Nanobody variants against a DUF3247 domain-containing protein

The target, a DUF3247 domain-containing protein: MGRQARHVYTDQASIHQLESLVEELPANGHVVLLLKDGSSCDGVVSTRPNVQVFRDAEEREGINATVQLERPDVPEWTRQVWLDQIVRVEHLDSIMASEN

The starting nanobody, numbered sequentially along the chain: QVQLVESGGALVQPGGSLRLSCAASGFTFRRYIMRWYRQAPGKEREWVAAIAAGSDATTYEDSVKGRFTISRDDARNTVYLQMNSLKPEDTAVYYCAAESLRWGWTSPGPSGVDHWGQGTQVTVSS

Computed backbone of the complex, before any changes:
């Protein structure tokens, strides 16, 4: 059984969007993610995500990506977020942020 | 002190329109994700729409997509919900909610909502 995802993508526009999101998620970045379901998730990016090949429930192959968030003050806390579910990456004011 | 005050709720006929407003004070509004929720009688509060801090990125619950529009005016510390093509199912108390964009190792709770308004009643009835 290979890597599984709820959604997979093969079209050029979706691949470009996923790669753009990867550029917004540098390792050690402090972020708040606004998600398509209206929820948000905050944390520190563990490692820069990579686009990978997955299979969906119908065994179709395509690409997607996940990003792992952690909270160093909460031991063992991690959360995986699928990049295709991200509406907006908000970068918090920190020594790692480059925005005003 | 922090306040979120909703207004604009009314009785309206099916197919009608309303615009809700939520005036905010006591915090740095532009640094907050703003959301609308609603609660129908006998049901749990459900999310309706969200707008990102300091931008126009928006997302909506499926049943309101294409009918509702969330917007914000950071200069007036106000978030809006424009509701078109209203249905009886949209009848609810509508709540404004604010989520801090500022994050550190002591970030706010798991949902991220820091402040709630007291709500405004919307009734859609023929």
């Amino acid at each position: 059984m290979g890597r599984q995802a709820r959604h997979v993508y093969t079209d050029q526009a979706s691949i470009h969007q996923l790669e753009s999101l990867v550029e917004e998620l540098p390792a050690n970045g402090h972020v708040v993610l606004l998600l398509k379901d209206g929820s948000s998730c905050d944390g520190v990016v563990s490692t820069r995500p990579n686009v990978q090949v997955f299979r969906d429930a119908e065994e179709r192959e395509g690409i997607n990506a996940t990003v792992q968030l952690e909270r160093p003050d909460v031991p063992e806390w991690t959360r995986q977020v699928w990049l295709d579910q991200i509406v907006r990456v908000e970068h918090l004011d920190s020594i790692m942020a480059s925005e005003n | 002190q922090v306040q979120l005050v909703e207004s604009g709720g009314a009785l309206v006929q099916p197919g009608g329109s309303l615009r809700l407003s939520c005036a905010a004070s006591g915090f740095t509004f532009r640094r907050y994700i703003m959301r609308w929720y609603r609660q129908a009688p006998g049901k749990e509060r459900e999310w309706v729409a969200a707008i990102a801090a300091g931008s126009d990125a928006t997302t909506y619950e499926d049943s309101v997509k294409g009918r509702f529009t969330i917007s914000r005016d950071d200069a007036r510390n106000t978030v809006y919900l424009q509701m078109n093509s209203l249905k009886p199912e949209d009848t609810a108390v509508y709540y404004c909610a604010a989520e801090s964009l500022r994050w550190g190792w002591t970030s706010p709770g798991p949902s991220g909502v820091d402040h709630w308004g007291q709500g405004t009643q919307v009734t859609v009835s023929s």

The structures and binding effects below may be plausible, but they are computed predictions, not measurements.

1. R35G, in the nanobody's CDR1, was a large predicted loss. Arg35 had hydrogen-bonded to the backbone of target Gly38 and to target Ser40, both on one strand. Glycine has no side chain to reach either partner, and the mutant could not be placed on the target with confidence. The starting design remained the running best.

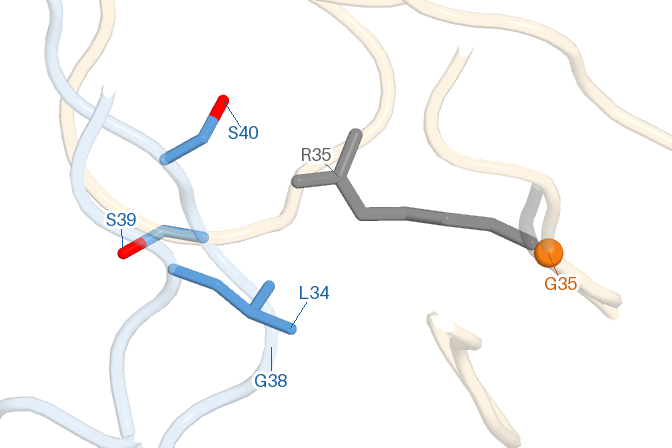
R35G beside target Leu34, Gly38, Ser39 and Ser40, with the old side chain in gray, the new residue in orange and the target's residues in blue. In every panel, a dashed line is a polar contact in that particular model; the text counts only contacts that most of the models share.

2. L101R, in CDR3, was computed to be favorable. Leu101 had rested against target Val32 and Glu90, whereas arginine formed a salt bridge with Glu90, plausibly a better match for an acidic neighbor. Contacts also appeared elsewhere: binder Ile33 met target Leu34, and binder Trp105 settled against target Leu35 and Ser39. The gain may therefore have reflected repacking as well as charge pairing. This mutant became the running best.

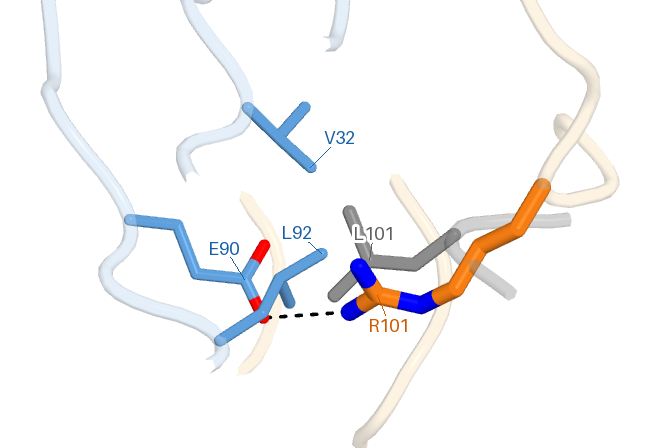
L101R with target Val32, Glu90 and Leu92.

3. W103A, in CDR3, was computed to be strongly unfavorable and was dropped. Trp103 had lain across target Asp42, Gly43, Arg71 and Pro72, with its backbone hydrogen-bonded to Arg71. With alanine, no reliable binding arrangement emerged. Alanine retains the backbone groups, so the likely cause was removal of the broad indole ring that spanned a target strand and the adjacent loop.

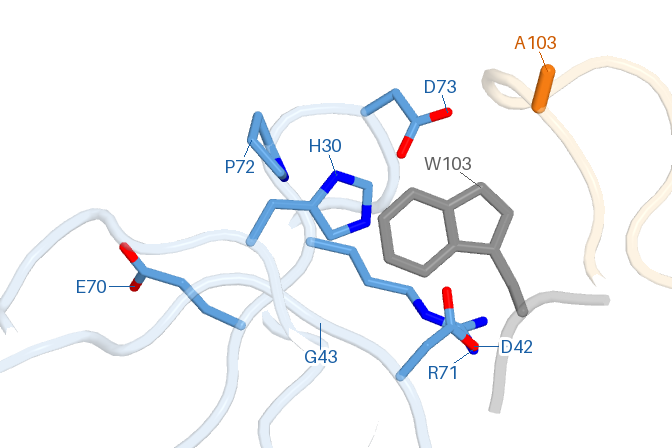
W103A among target His30, Asp42, Gly43, Arg71 and Pro72.

4. W105I, two residues further along CDR3, brought a large predicted loss. Trp105 had covered target Leu35, Ser39, Cys41 and Arg79, while the isoleucine mutant had no well-defined position on the target. Isoleucine is hydrophobic too, but it is shorter and branches close to the backbone, which suggests that this patch needed the reach and flat shape of the ring. Trp105 stayed.

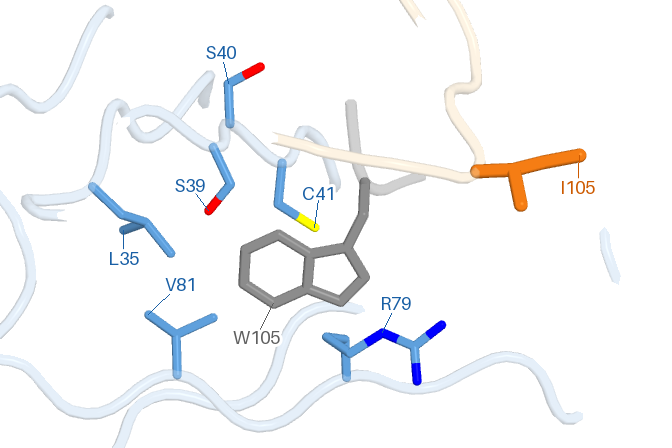
W105I near target Leu35, Ser39, Cys41 and Arg79.

5. R101H, in CDR3, gave a predicted gain over the running best. The salt bridge from Arg101 to target Glu90 disappeared, and histidine only grazed target Asp42 and Leu92. The backbone of binder Gly104 also lost its hydrogen bond to Asp42. These contacts do not explain the improvement, though they show that the salt bridge was dispensable in the model. His101 was carried forward.

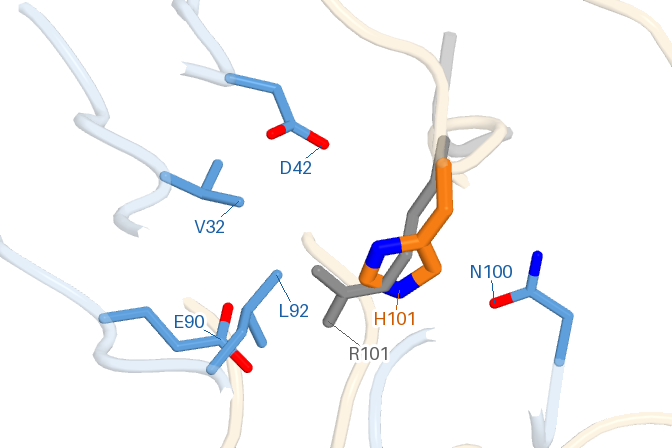
R101H with target Val32, Asp42, Glu90 and Leu92.

6. For R31Y, in CDR1, the prediction was a large loss. Arg31 had leaned on target Met96 and formed a salt bridge with target Glu99, near the end of the target chain. The tyrosine mutant yielded no trustworthy complex. An aromatic ring can supply packing but no positive charge, so losing the pairing with the glutamate was a likely contributor. Arg31 was retained.

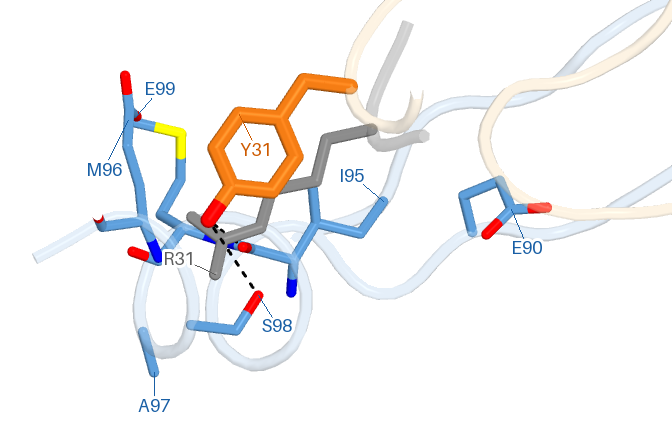
R31Y alongside target Ile95, Met96 and Glu99.

7. R35L, in CDR1, was computed to be highly unfavorable and was set aside. Arg35 had still been hydrogen-bonded to the target's Gly38 backbone and Ser40, and with leucine the nanobody's placement became uncertain. Leucine offers much more bulk than glycine, but its side chain cannot donate a hydrogen bond. Hydrophobic filling apparently could not replace arginine's long reach and polar tip.

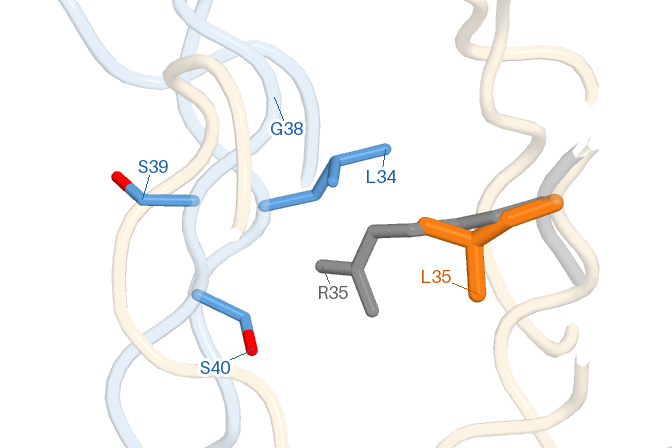
R35L next to target Leu34, Gly38, Ser39 and Ser40.

8. T58S, in CDR2, produced a large predicted gain. Threonine and serine both merely brushed target Val87, so the contacts at this position do not account for the result. The new contact lay nearby, between binder Ser55 and target Arg88. One possibility is that removing threonine's methyl group, while keeping the hydroxyl, let CDR2 settle more closely against that strand. The running best now carried Ser58 and His101.

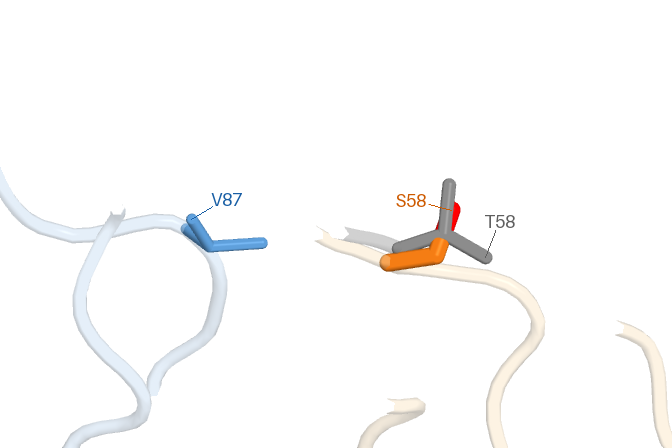
T58S beside target Val87.

9. With W105V, in CDR3, came a large predicted loss. Trp105 had been seated on target Leu35, Ser39 and Cys41, whereas valine made only glancing contact with target Asp42. Two backbone-to-backbone hydrogen bonds vanished, from binder Gly104 to target Asp42 and from binder Thr106 to target Ser40, as did the contact of binder Pro108 with target Gly38. A hydrogen bond gained between binder Arg35 and target Ser40, and packing of binder His101 against target Val32, did not compensate. Together with W105I, this suggested that the large ring helped hold CDR3 along the target strand. The edit was discarded.

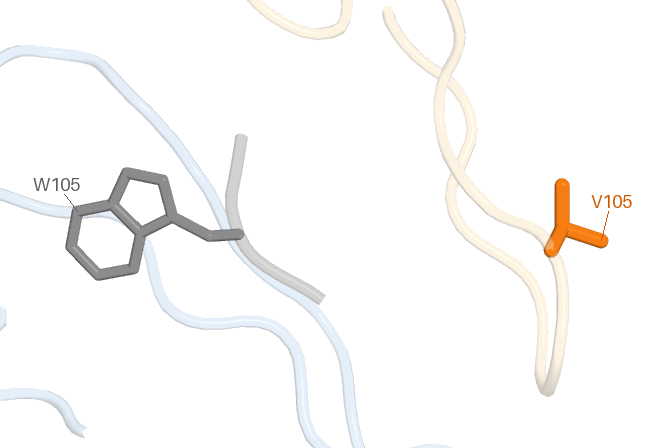
W105V, with no target residue close enough to be drawn.

10. H101V, in CDR3, was computed to be strongly unfavorable. His101 had no persistent target contact in the running best. Valine did pack against target Val32, but binder Ser55 lost target Arg88 and binder Trp103 lost target Asp42. Both aliphatic residues seen here, leucine and valine, touched Val32 and ranked below a polar alternative, so hydrophobic packing at this spot may have come at the expense of the fit elsewhere. His101 was kept.

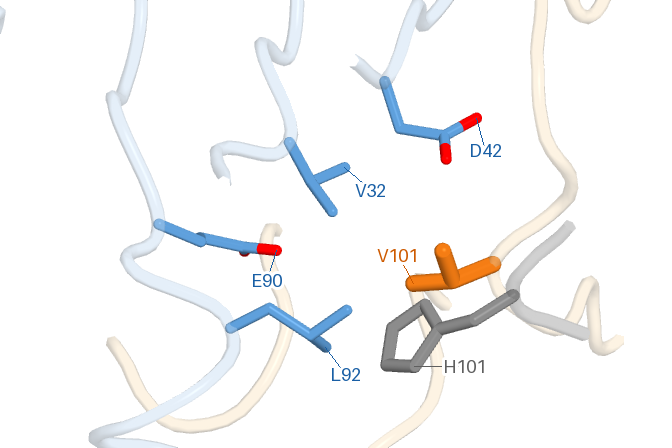
H101V near target Val32, Asp42, Glu90 and Leu92.

11. R35Y, in CDR1, led to a large predicted loss and was not adopted. In the running best, Arg35 hydrogen-bonded to the backbone of target Gly38, and the tyrosine mutant found no convincing fit. Tyrosine can donate a hydrogen bond, but from a rigid, uncharged ring. Since glycine and leucine had also fared badly, the site seemed to call for a flexible side chain that could aim a donor at the target backbone.

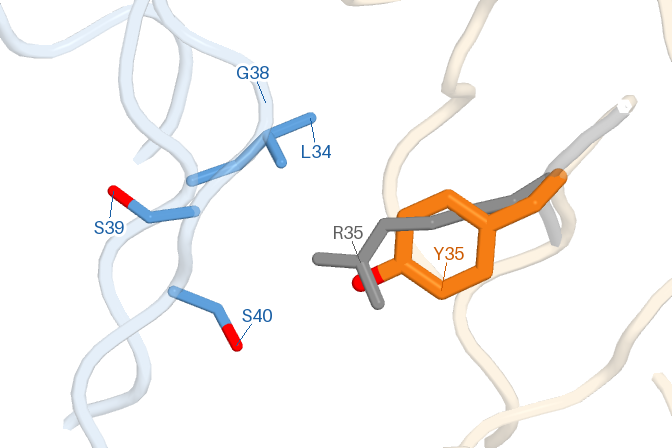
R35Y with target Leu34, Gly38, Ser39 and Ser40.

12. P108Y, in CDR3, was computed to be very unfavorable. Pro108 had nestled against target Gly38 and Ser39, and with tyrosine the complex could not be modelled reliably. Proline is compact and restricts its own backbone, so the edit may have crowded a close approach to the strand, loosened the loop, or both. The running best kept its proline.

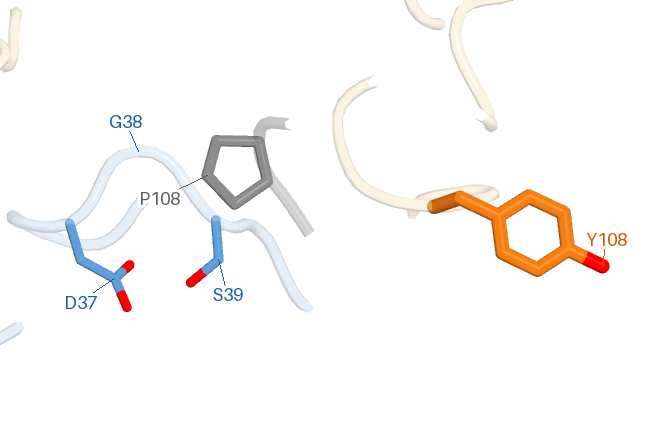
P108Y beside target Asp37, Gly38 and Ser39.

13. G104N, between the two CDR3 tryptophans, was a large predicted loss. Gly104 had made a backbone-to-backbone hydrogen bond with target Asp42, while the asparagine mutant had no dependable binding orientation. Asparagine could in principle make the same bond, so the difficulty probably lay in room for a side chain or in a backbone shape that glycine adopts more easily. Gly104 remained.

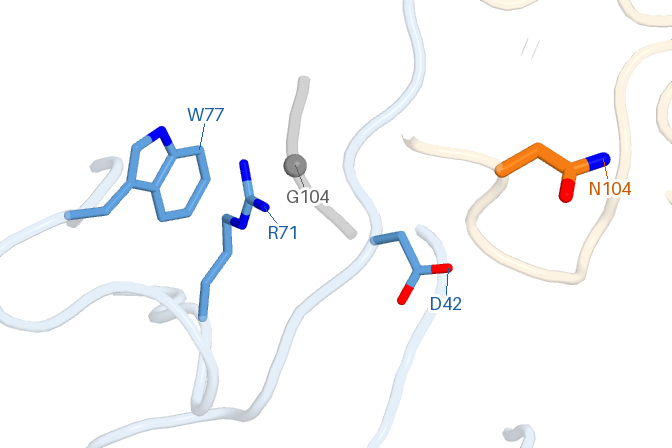
G104N near target Asp42, Arg71 and Trp77.

14. W103Y, in CDR3, was computed to be about neutral. Trp103 had contacted target His30, Asp42, Gly43, Val44, Arg71, Pro72 and Asp73. Tyrosine gave up Val44 and Asp73 but preserved the rest. In contrast to alanine, a smaller aromatic ring seemed able to cover the important part of this surface. With no clear advantage for tyrosine, the running best kept Trp103.

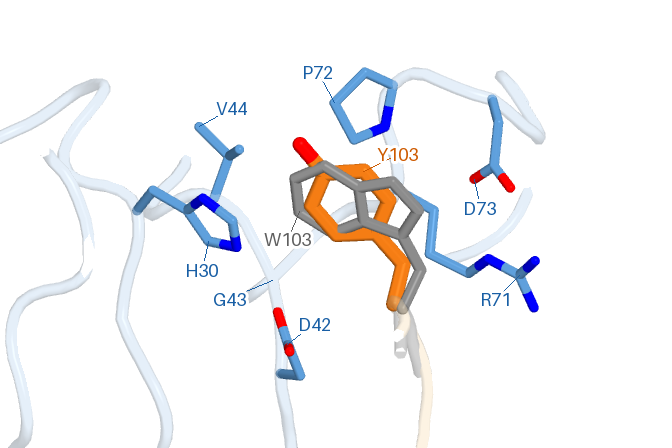
W103Y among target His30, Asp42, Gly43, Val44, Arg71, Pro72 and Asp73.

15. T59G, in CDR2, resulted in a large predicted loss. Thr59 had pressed against target Leu34 and Lys36 and hydrogen-bonded to the Lys36 backbone. With glycine, no binding mode could be assigned confidently. Threonine provides a methyl for packing and a hydroxyl for hydrogen bonding, while glycine removes both and adds flexibility, any of which could have mattered. Thr59 stayed in place.

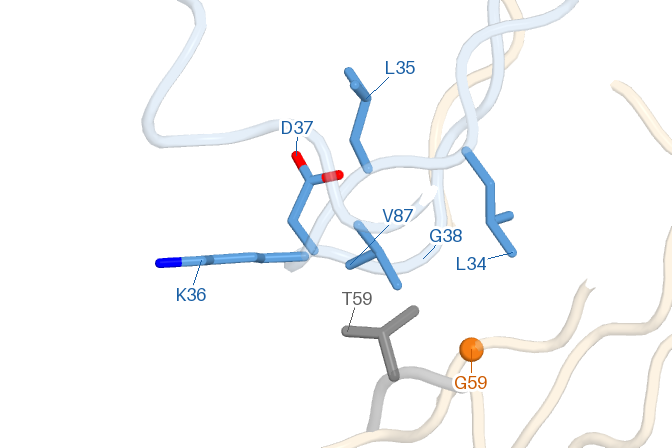
T59G with target Leu34, Lys36 and Val87.

16. W103L, in CDR3, was computed to be unfavorable and was not carried forward. Leucine still touched target His30, Asp42 and Arg71, and its backbone hydrogen-bonded to Arg71, but tryptophan's contacts with target Gly43, Val44, Pro72 and Asp73 were gone. New hydrogen bonds, from binder His101 to target Glu90 and from the binder Arg102 backbone to target Asp42, did not make up the difference. Coverage by a flat ring would explain the series: tyrosine held level, leucine lost ground and alanine lost heavily.

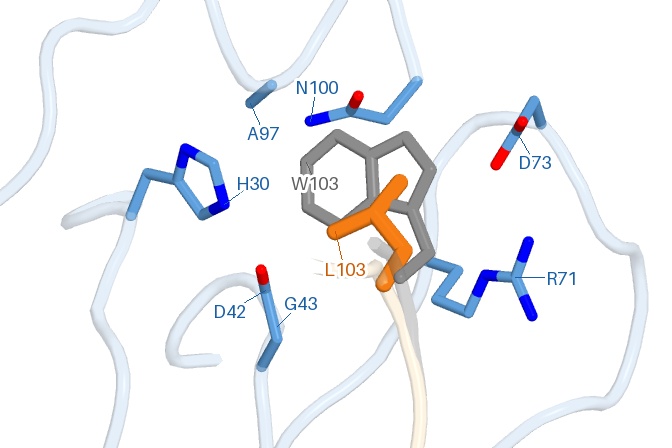
W103L near target His30, Asp42, Gly43, Arg71 and Asp73.

The best design overall was mutant 8, T58S+L101H relative to the start, and a large predicted gain over it: QVQLVESGGALVQPGGSLRLSCAASGFTFRRYIMRWYRQAPGKEREWVAAIAAGSDASTYEDSVKGRFTISRDDARNTVYLQMNSLKPEDTAVYYCAAESHRWGWTSPGPSGVDHWGQGTQVTVSS

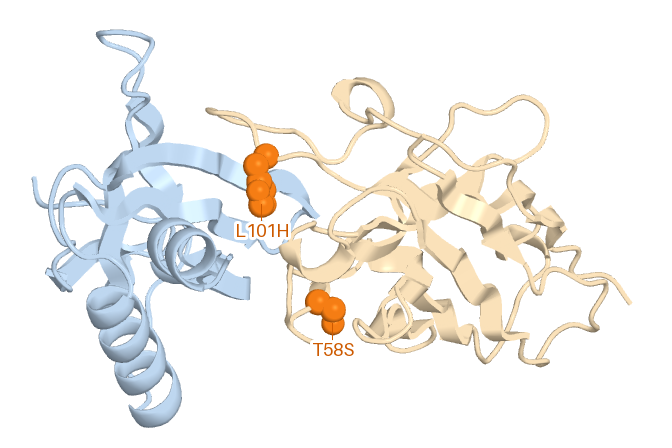
The whole final complex, with the target in pale blue, the nanobody in pale orange and the side chains changed by T58S+L101H as orange spheres.

The predictions favored a binder that lay closely along the target strand from Gly38 to Val44. In the confidently modelled final interface, binder Gly104 and Thr106 paired backbone to backbone with target Asp42 and Ser40. Around that pairing, the preferred binder residues were an aromatic at 103 (tryptophan or tyrosine), glycine at 104, tryptophan at 105 and a compact proline at 108. Binder Arg35 supplied a long, flexible donor to the target Gly38 backbone. Binder Glu99 hydrogen-bonded to target Ser40 and framework Trp47 covered target Asp37 and Gly38, though neither was varied.

Away from that strand, the predictions favored a positive Arg31 facing target Glu99, a threonine at 59 to pack and hydrogen-bond at target Lys36, and serine over threonine at 58. At binder position 101 they favored a polar residue, histidine most of all, even without a lasting contact. They argued against aliphatic residues at 101, smaller aliphatic replacements for either CDR3 tryptophan, added bulk at 104 or 108, and giving up Arg31, Arg35 or Thr59.